Client: The target is a cupin domain-containing protein from Pseudomonadota, possibly one domain of it: MFGAGAVMAADVPADSQLVQRSADLPAVAGSAEVFTGKVQVQNLSDPLPGMPVTSAYVIFEPGARSFWHTHPVGQTLIIVEGEGRSGVYGEKVSVLRKGDVVVCPKGVKHFHGAAPDQRMVQMTITAFDEQGSNVEWMEEVTDEQYLNTEE

The starting design is a 63-residue minibinder: GVDWDKVEKTLSKEDYNEFRILFNKWALQVNHYGTADPAITARLKEINKKFVAKAGTKIFEPL

This is the structural model for those sequences.
């Protein structure tokens, strides 16, 4: 179950591919210790040797969002459904729509979530450092911070 | 959520740094698998006991 890092490497045949059917990819409830509101996380891919990246769908119910956090390497977010929010600490929050891409470099304190009135699904692509870490969780995003949008 | 300022001020620097690393691994595993490595949880609980002894409350409820 648990490997040397926080997440086990993918078990992919050396000379073939692994097909994972979407119906077989379980979702788990996101921890209330790092998310506000109702969040589901559906892991899509695990790391491979030389490709220390995980991907997931993160499903935010209206008003739900992550706490503030940083990434030791970086993260890409792709909005696949609904209307999202993504904000850098101290800046106005960006409004995101289906197909929009957010690129979050190392060490930038940010959050992401759904619009107040619409569910949002994002795909995350997050890299691990050599210590097996991909995130540092910080404090909850207040309503005032979350609602401080550019439009 | 966790009051990270209070945790940092209450624990030794070494225990705080270890707790931060383990908490982030714990959260990653819970969000990924729905559960965490029992060894990580046990160590978080051990550090939490030191915090409770000084602060009178848990660092966070799952502990």
């Amino acid at each position: 179950m648990f490997g040397a890092g926080a997440v086990m490497a993918a078990d992919v045949p050396a000379d073939s591919q692994l097909v994972q059917r979407s119906a077989d990819l379980p979702a788990v409830a996101g921890s209330a210790e790092v998310f506000t509101g109702k969040v589901q996380v559906q892991n899509l891919s695990d790391p491979l040797p030389g490709m220390p990246v995980t991907s997931a769908y993160v499903i935010f119910e209206p008003g739900a969002r992550s706490f503030w956090h940083t990434h030791p390497v970086g993260q890409t977010l792709i909005i696949v459904e609904g209307e999202g929010r993504s904000g850098v600490y101290g800046e106005k929050v960006s409004v995101l729509r289906k197909g929009d891409v957010v690129v979050c470099p190392k060490g930038v304190k940010h959050f992401h979530g759904a619009a107040p009135d619409q569910r949002m699904v994002q795909m995350t692509i997050t890299a691990f450092d050599e210590q097996g870490s991909n995130v540092e969780w910080m404090e909850e995003v207040t309503d005032e911070q979350y609602l401080n949008t550019e439009e | 959520g966790v009051d990270w300022d209070k945790v940092e001020k209450t624990l030794s620097k070494e225990d705080y740094n270890e707790f931060r690393i383990l908490f982030n691994k714990w959260a990653l595993q819970v969000n990924h698998y729905g559960t965490a490595d029992p060894a990580i949880t046990a160590r978080l609980k051990e550090i939490n006991k030191k915090f409770v002894a000084k602060a009178g409350t848990k660092i966070f409820e799952p502990l």

Where does it sit?

Consultant: Its second helix lies across the target's N-terminal residues, the S31–V34 loop, strand residue N43 and the V135–M138 stretch. Structures and outcomes here are computed: a model's rating of the interface, rather than an experiment, decides each verdict. Replacements are always in the binder, and each candidate is compared with the parent sequence, the best so far.

Client: What does N24S+N31A+Y33D do?

Consultant: N24, N31 and Y33 hydrogen-bond to the target backbone at W137, S31 and M8 respectively, and Y33 also rests on target F2 and V7. The candidate is far inferior by the score. No reliable pose emerges, perhaps because several anchors change at once.

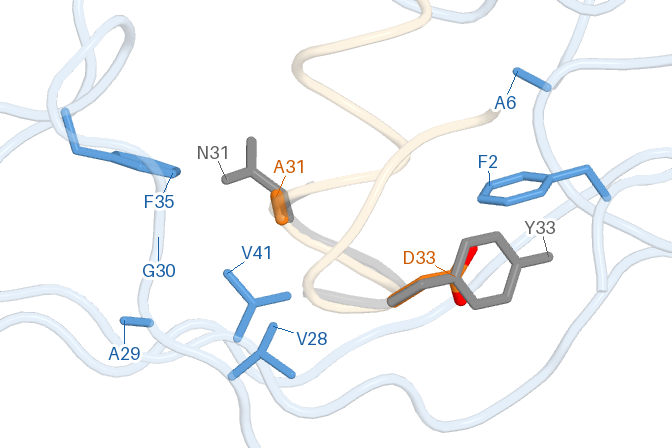
N31A and Y33D on the parent's pose near target F2, V28 and F35, with old side chains gray, new ones orange and target residues blue. Throughout, dashed lines are the polar contacts of just the one model drawn; the discussion ignores those that don't recur across predictions.

Client: And N31T+G34R?

Consultant: N31 bonds to the backbone of target S31, while G34 grazes target V28. The pair is predicted to be very harmful. Threonine meets target V41 and arginine meets V28, but these contacts apparently cannot offset losing the bond or the loop's flexible glycine.

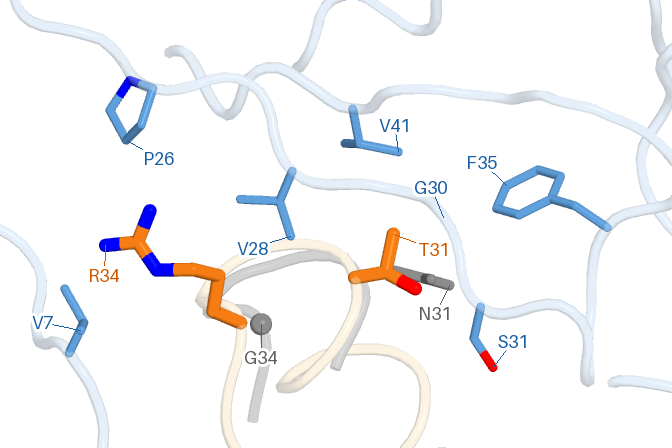
N31T and G34R with target V28, S31 and V41.

Client: How about A36I+F60H?

Consultant: A36 has no lasting target contact, and F60 lies against target E33. The score puts this far below the parent sequence. Without a dependable pose, the cause stays open.

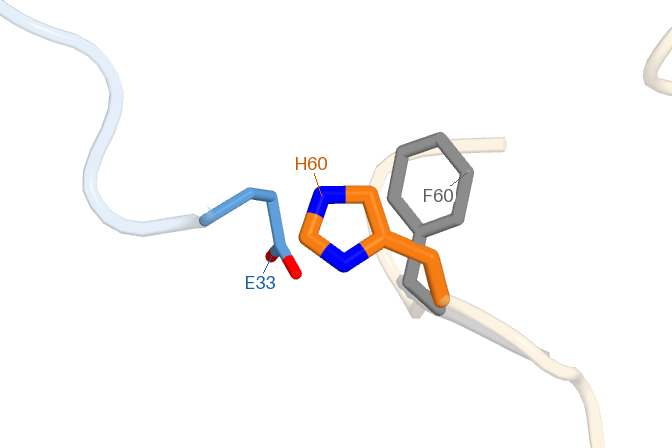
F60H on the parent's pose beside target E33.

Client: What about N24S+T35K?

Consultant: N24 touches target V135 and E136 besides bonding to W137; T35 brushes target F2. This is predicted to do great harm, and the placement is uncertain. Serine may be too short for the backbone bond, though the lysine could also matter.

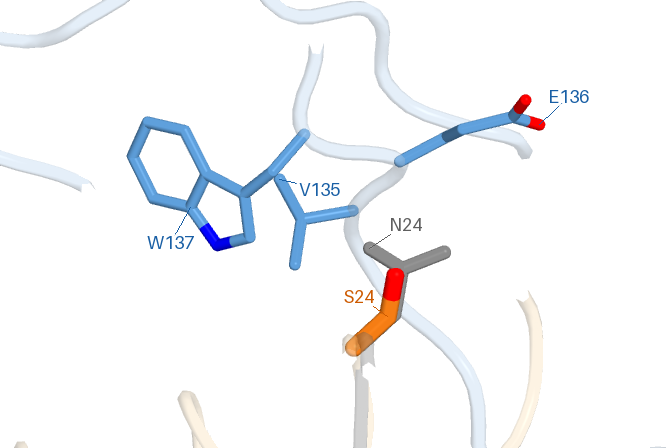
N24S on the parent's pose with target V135, E136 and W137.

Client: R20H+K25R?

Consultant: R20 forms a salt bridge with target E136 and bonds to the W137 backbone; K25 skims target A6. The result is much inferior by the score, with no convincing pose. Histidine is shorter and mostly neutral, so losing the bridge is a plausible cause.

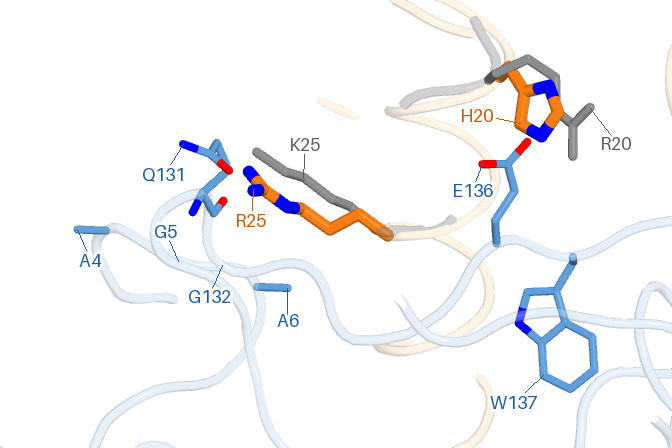
R20H and K25R on the parent's pose near target A6, E136 and W137.

Client: What does G1K do alone?

Consultant: G1 only grazes target E33 and F67. The replacement is predicted to be harmless, but no real gain, so it is not kept. Lysine lies against target F67 and forms a salt bridge with E140; an exposed pair at a mobile terminus may be worth little.

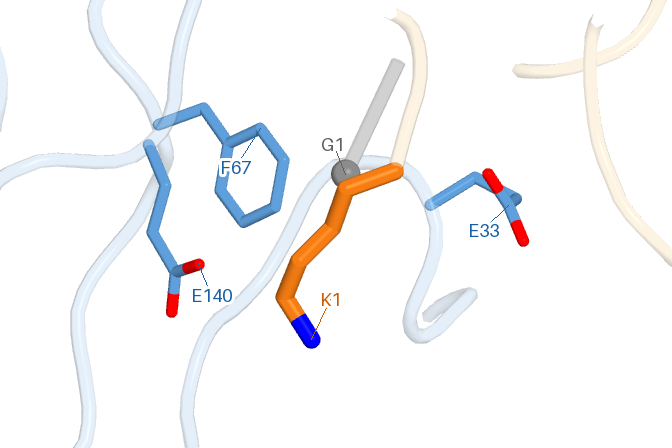
G1K with target E33, F67 and E140.

Client: And A27M+G34A?

Consultant: A27 sits lightly against target V34 and W137, and G34 against V28. By the score, the candidate is far inferior. It has no trustworthy pose; either position may lack room for a larger residue.

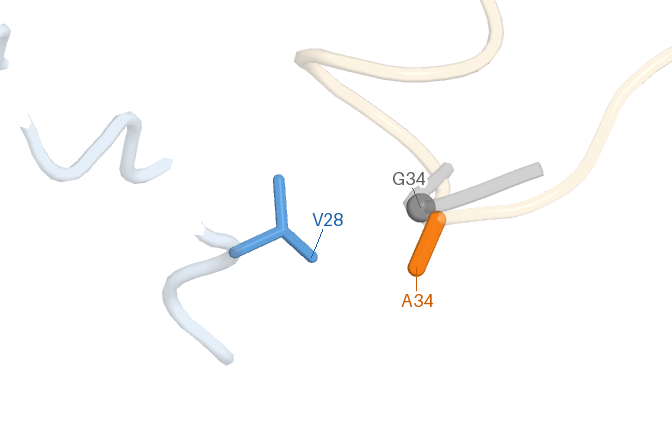
G34A on the parent's pose beside target V28.

Client: What about G1V?

Consultant: This is again the glycine near target E33 and F67. Valine is predicted to be very harmful, leaving the pose unresolved. Lysine is tolerated, so size alone is an unlikely cause, and the contacts offer no explanation.

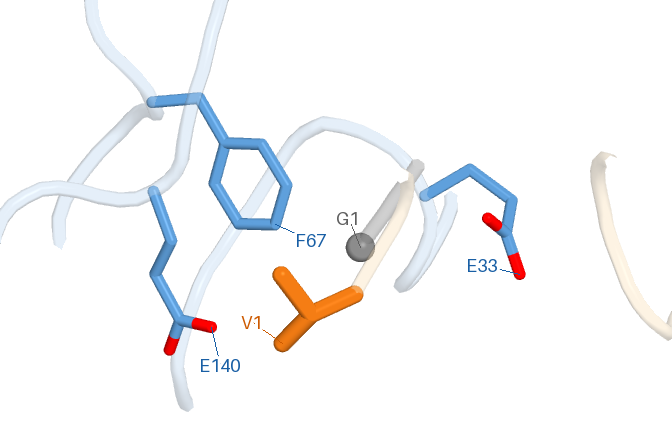
G1V on the parent's pose with target E33, F67 and E140.

Client: W4M+Y33I?

Consultant: W4 rests on target M138, and Y33 on target F2 and V7. The pair is greatly inferior by the score and yields no secure pose. Removing both aromatic rings may cost too much packing.

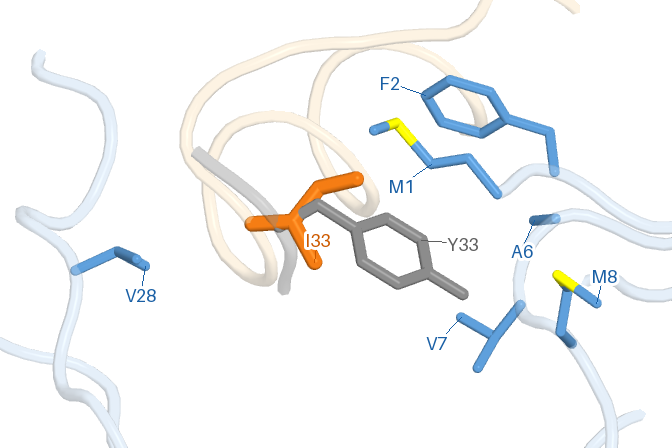
Y33I on the parent's pose with target F2, V7 and M8.

Client: How does Q29V+F60Y fare?

Consultant: Q29 touches target F2 and bonds to the A6 backbone; F60 meets target E33. The prediction is severe harm, with no reliable placement. Valine's side chain cannot hydrogen-bond and suits helices less well, but its share is unknown.

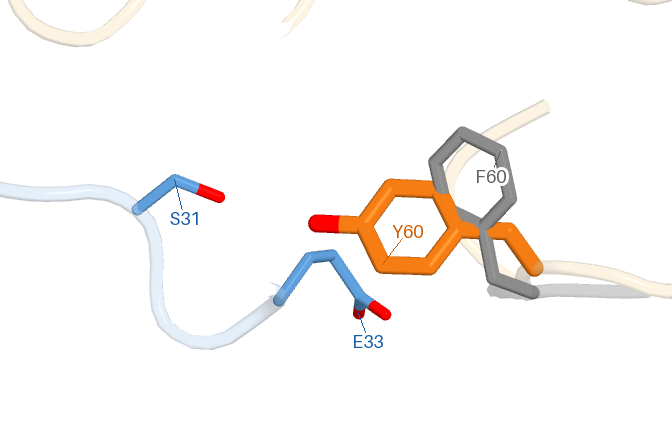
F60Y on the parent's pose with target S31 and E33.

Client: And H32R?

Consultant: H32 contacts target V7 and hydrogen-bonds to N43 and D46. Arginine is superior by the score, and this becomes the parent sequence. It bonds to target N43 and T54 and lies against A56, while binder T35 settles on F2. Its length and multiple donors probably suit this polar patch.

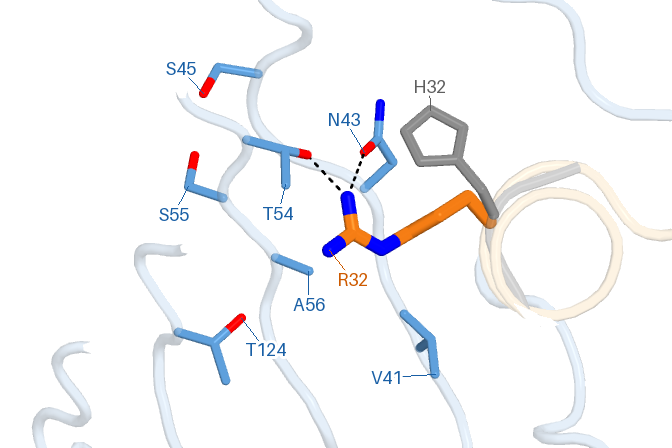
H32R with target N43, T54 and A56.

Client: What about P62K?

Consultant: P62 leans on target E33. The score is essentially unchanged, so proline stays. Lysine hardly reaches E33, and binder R32 trades its N43 bond for a salt bridge with target D46, suggesting comparable alternative arrangements.

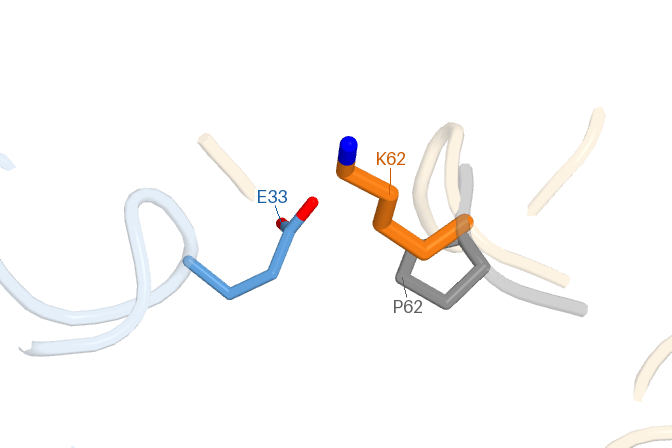
P62K beside target E33.

Client: N24D+R32E?

Consultant: In this parent, N24 bonds to the backbone of target V135 and W137, and R32 to target N43 and T54. The candidate is predicted to be very harmful and lacks a credible pose. Both side chains lose their donors, and their negative charges may repel target E136 and D46.

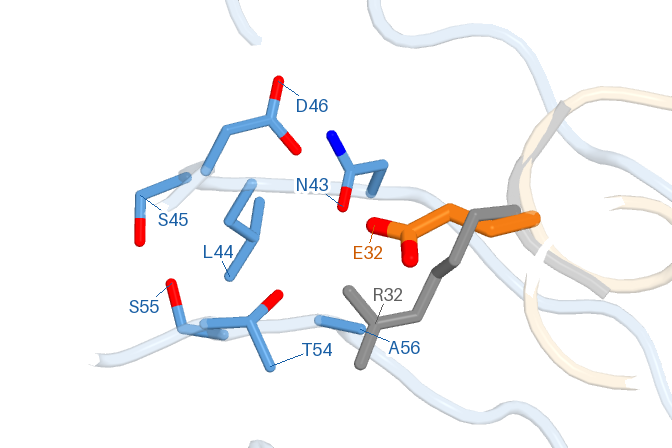
R32E on the parent's pose with target N43, D46 and T54.

Client: What does A27S do?

Consultant: A27 just touches target V34 and W137. Serine is inferior by the score. It does hydrogen-bond to W137, but that may not repay placing a hydroxyl in nonpolar surroundings or weakening the helix.

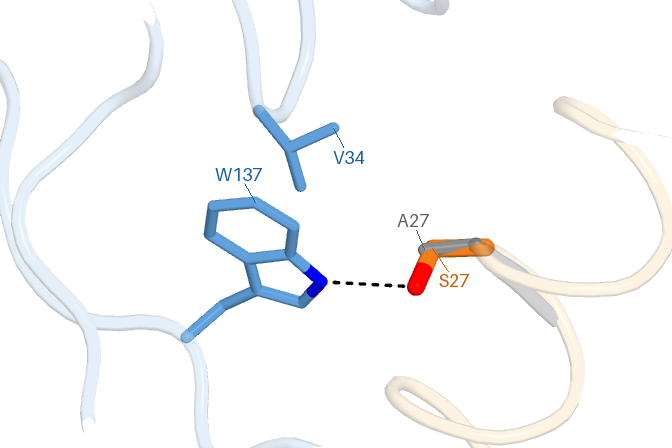
A27S with target V34 and W137.

Client: And L28K+F60M?

Consultant: L28 lies on target F128, and F60 on target E33. The pair is predicted to be helpful and becomes the parent sequence. Both contacts persist, K28 adds a bond to the target's G132 backbone, and binder R32 bridges to D46. Lysine's greasy stem and polar tip may suit this spot, though neither replacement is isolated.

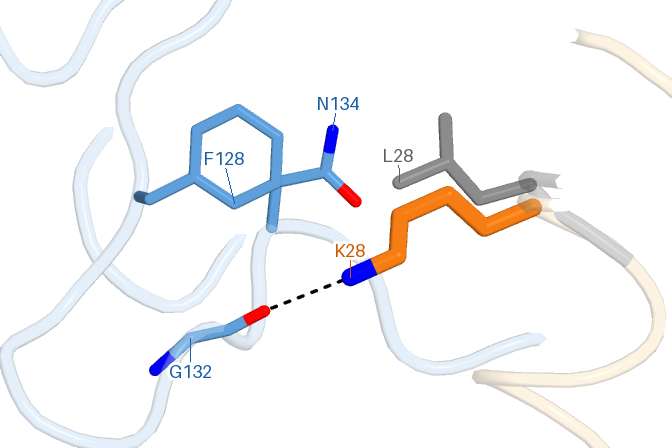
L28K with target F128, G132 and N134.

Client: How about V30R+R32V?

Consultant: V30 touches target S31; R32 touches N43 and pairs with D46. This comes out far inferior by the score. R30 gains a salt bridge with target E33, but the D46 bridge and K28's backbone bond disappear, so the new charge seems a poor substitute.

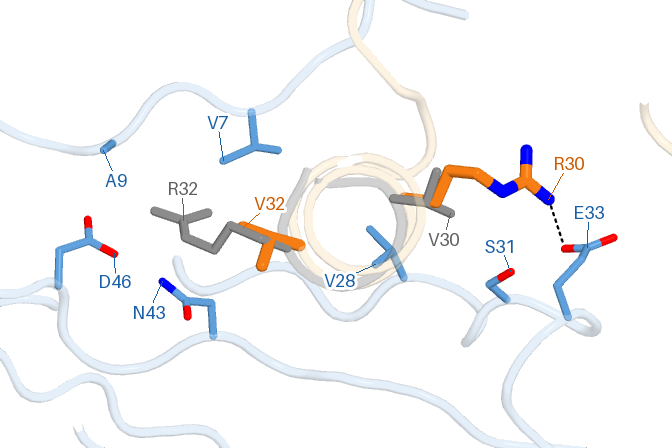
V30R and R32V with target E33, N43 and D46.

Client: A39E?

Consultant: A39, in the third helix, makes no persistent target contact. The replacement is predicted to be harmless and is not adopted. Glutamate makes none either, which probably explains the unchanged standing.

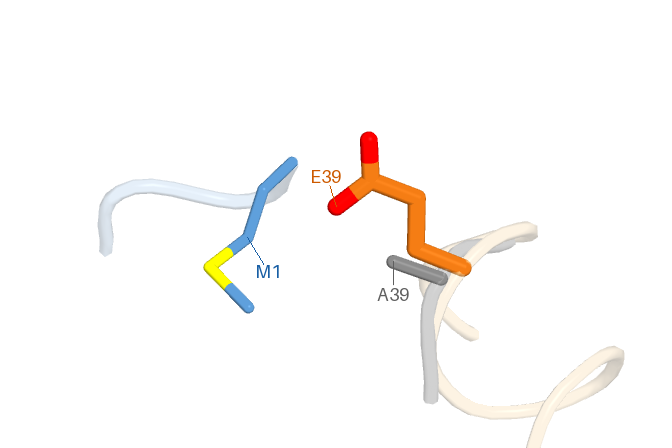
A39E with target M1.

Client: What about G1K+V7A+E61D?

Consultant: G1 grazes target E33, F67 and E140, binder V7 has no steady contact, and E61 brushes E33. The candidate is superior by the score and becomes the parent sequence. K1 lies on F67 and E140, binder A7 stays clear, and D61 makes a backbone hydrogen bond with E33 despite their like charges. Binder W4 also bonds to the M138 backbone. G1K alone is neutral in an earlier parent, so the gain may need the other replacements.

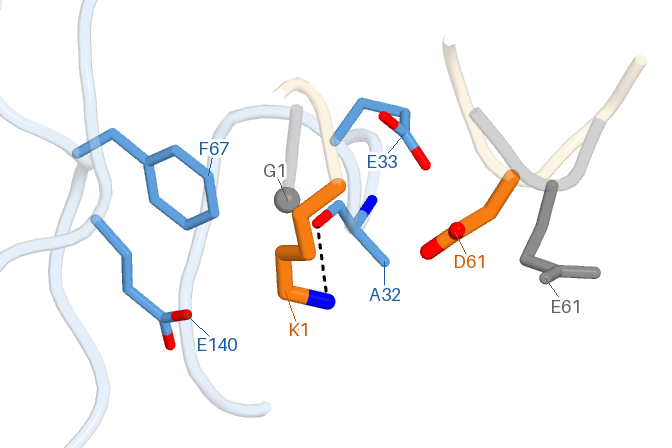
G1K and E61D with target E33, F67 and E140.

Client: And R32L+Y33I?

Consultant: R32 touches target N43 and pairs with D46, while Y33 covers target F2 and V7. The pair is predicted to be harmful. The new residues keep that packing, but leucine cannot form the salt bridge, a likely cause.

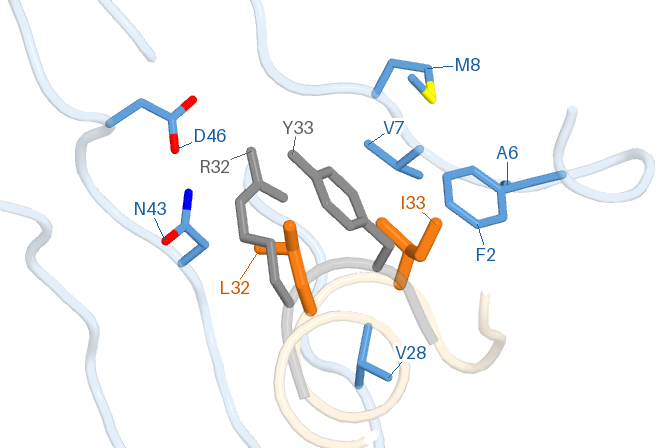
R32L and Y33I with target F2, V7, N43 and D46.

Client: Which design is best overall?

Consultant: The one carrying G1K+V7A+L28K+H32R+F60M+E61D. It is far superior to the start by the score, and its interface is confidently predicted: KVDWDKAEKTLSKEDYNEFRILFNKWAKQVNRYGTADPAITARLKEINKKFVAKAGTKIMDPL

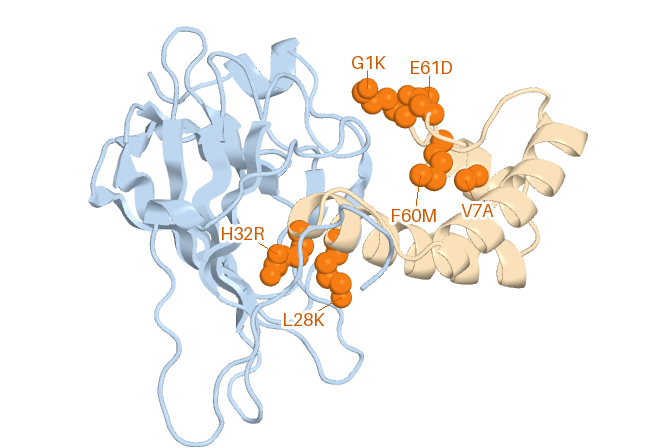
The final complex, with the target pale blue, the binder pale orange and the changed side chains as orange spheres.

Client: What does this target want from a binder?

Consultant: The predictions favor a second helix with well-placed hydrogen-bond donors. The clearest case is arginine at binder position 32, facing target N43 and D46. R20 pairs with target E136, N24 and N31 bond to the backbone at W137 and S31, and K28 spans F128 and G132.

Aromatic binder residues supply the packing: W4 on target M138, F23 on V34 and W137, W26 on S31 and E33, and Y33 on F2 and V7. Binder Q29 also meets F2, and D61 holds E33 through a backbone bond. Position 1 accepts lysine, and positions 39 and 62 tolerate the charges tried.

The predictions argue against valine at 1 and serine at 27. They also disfavor acidic or aliphatic residues at 32, serine or aspartate at 24, and replacing R20, N31, Y33 or G34, though that evidence comes from combined replacements. An extra hydrogen bond or salt bridge does not by itself ensure a better predicted interface.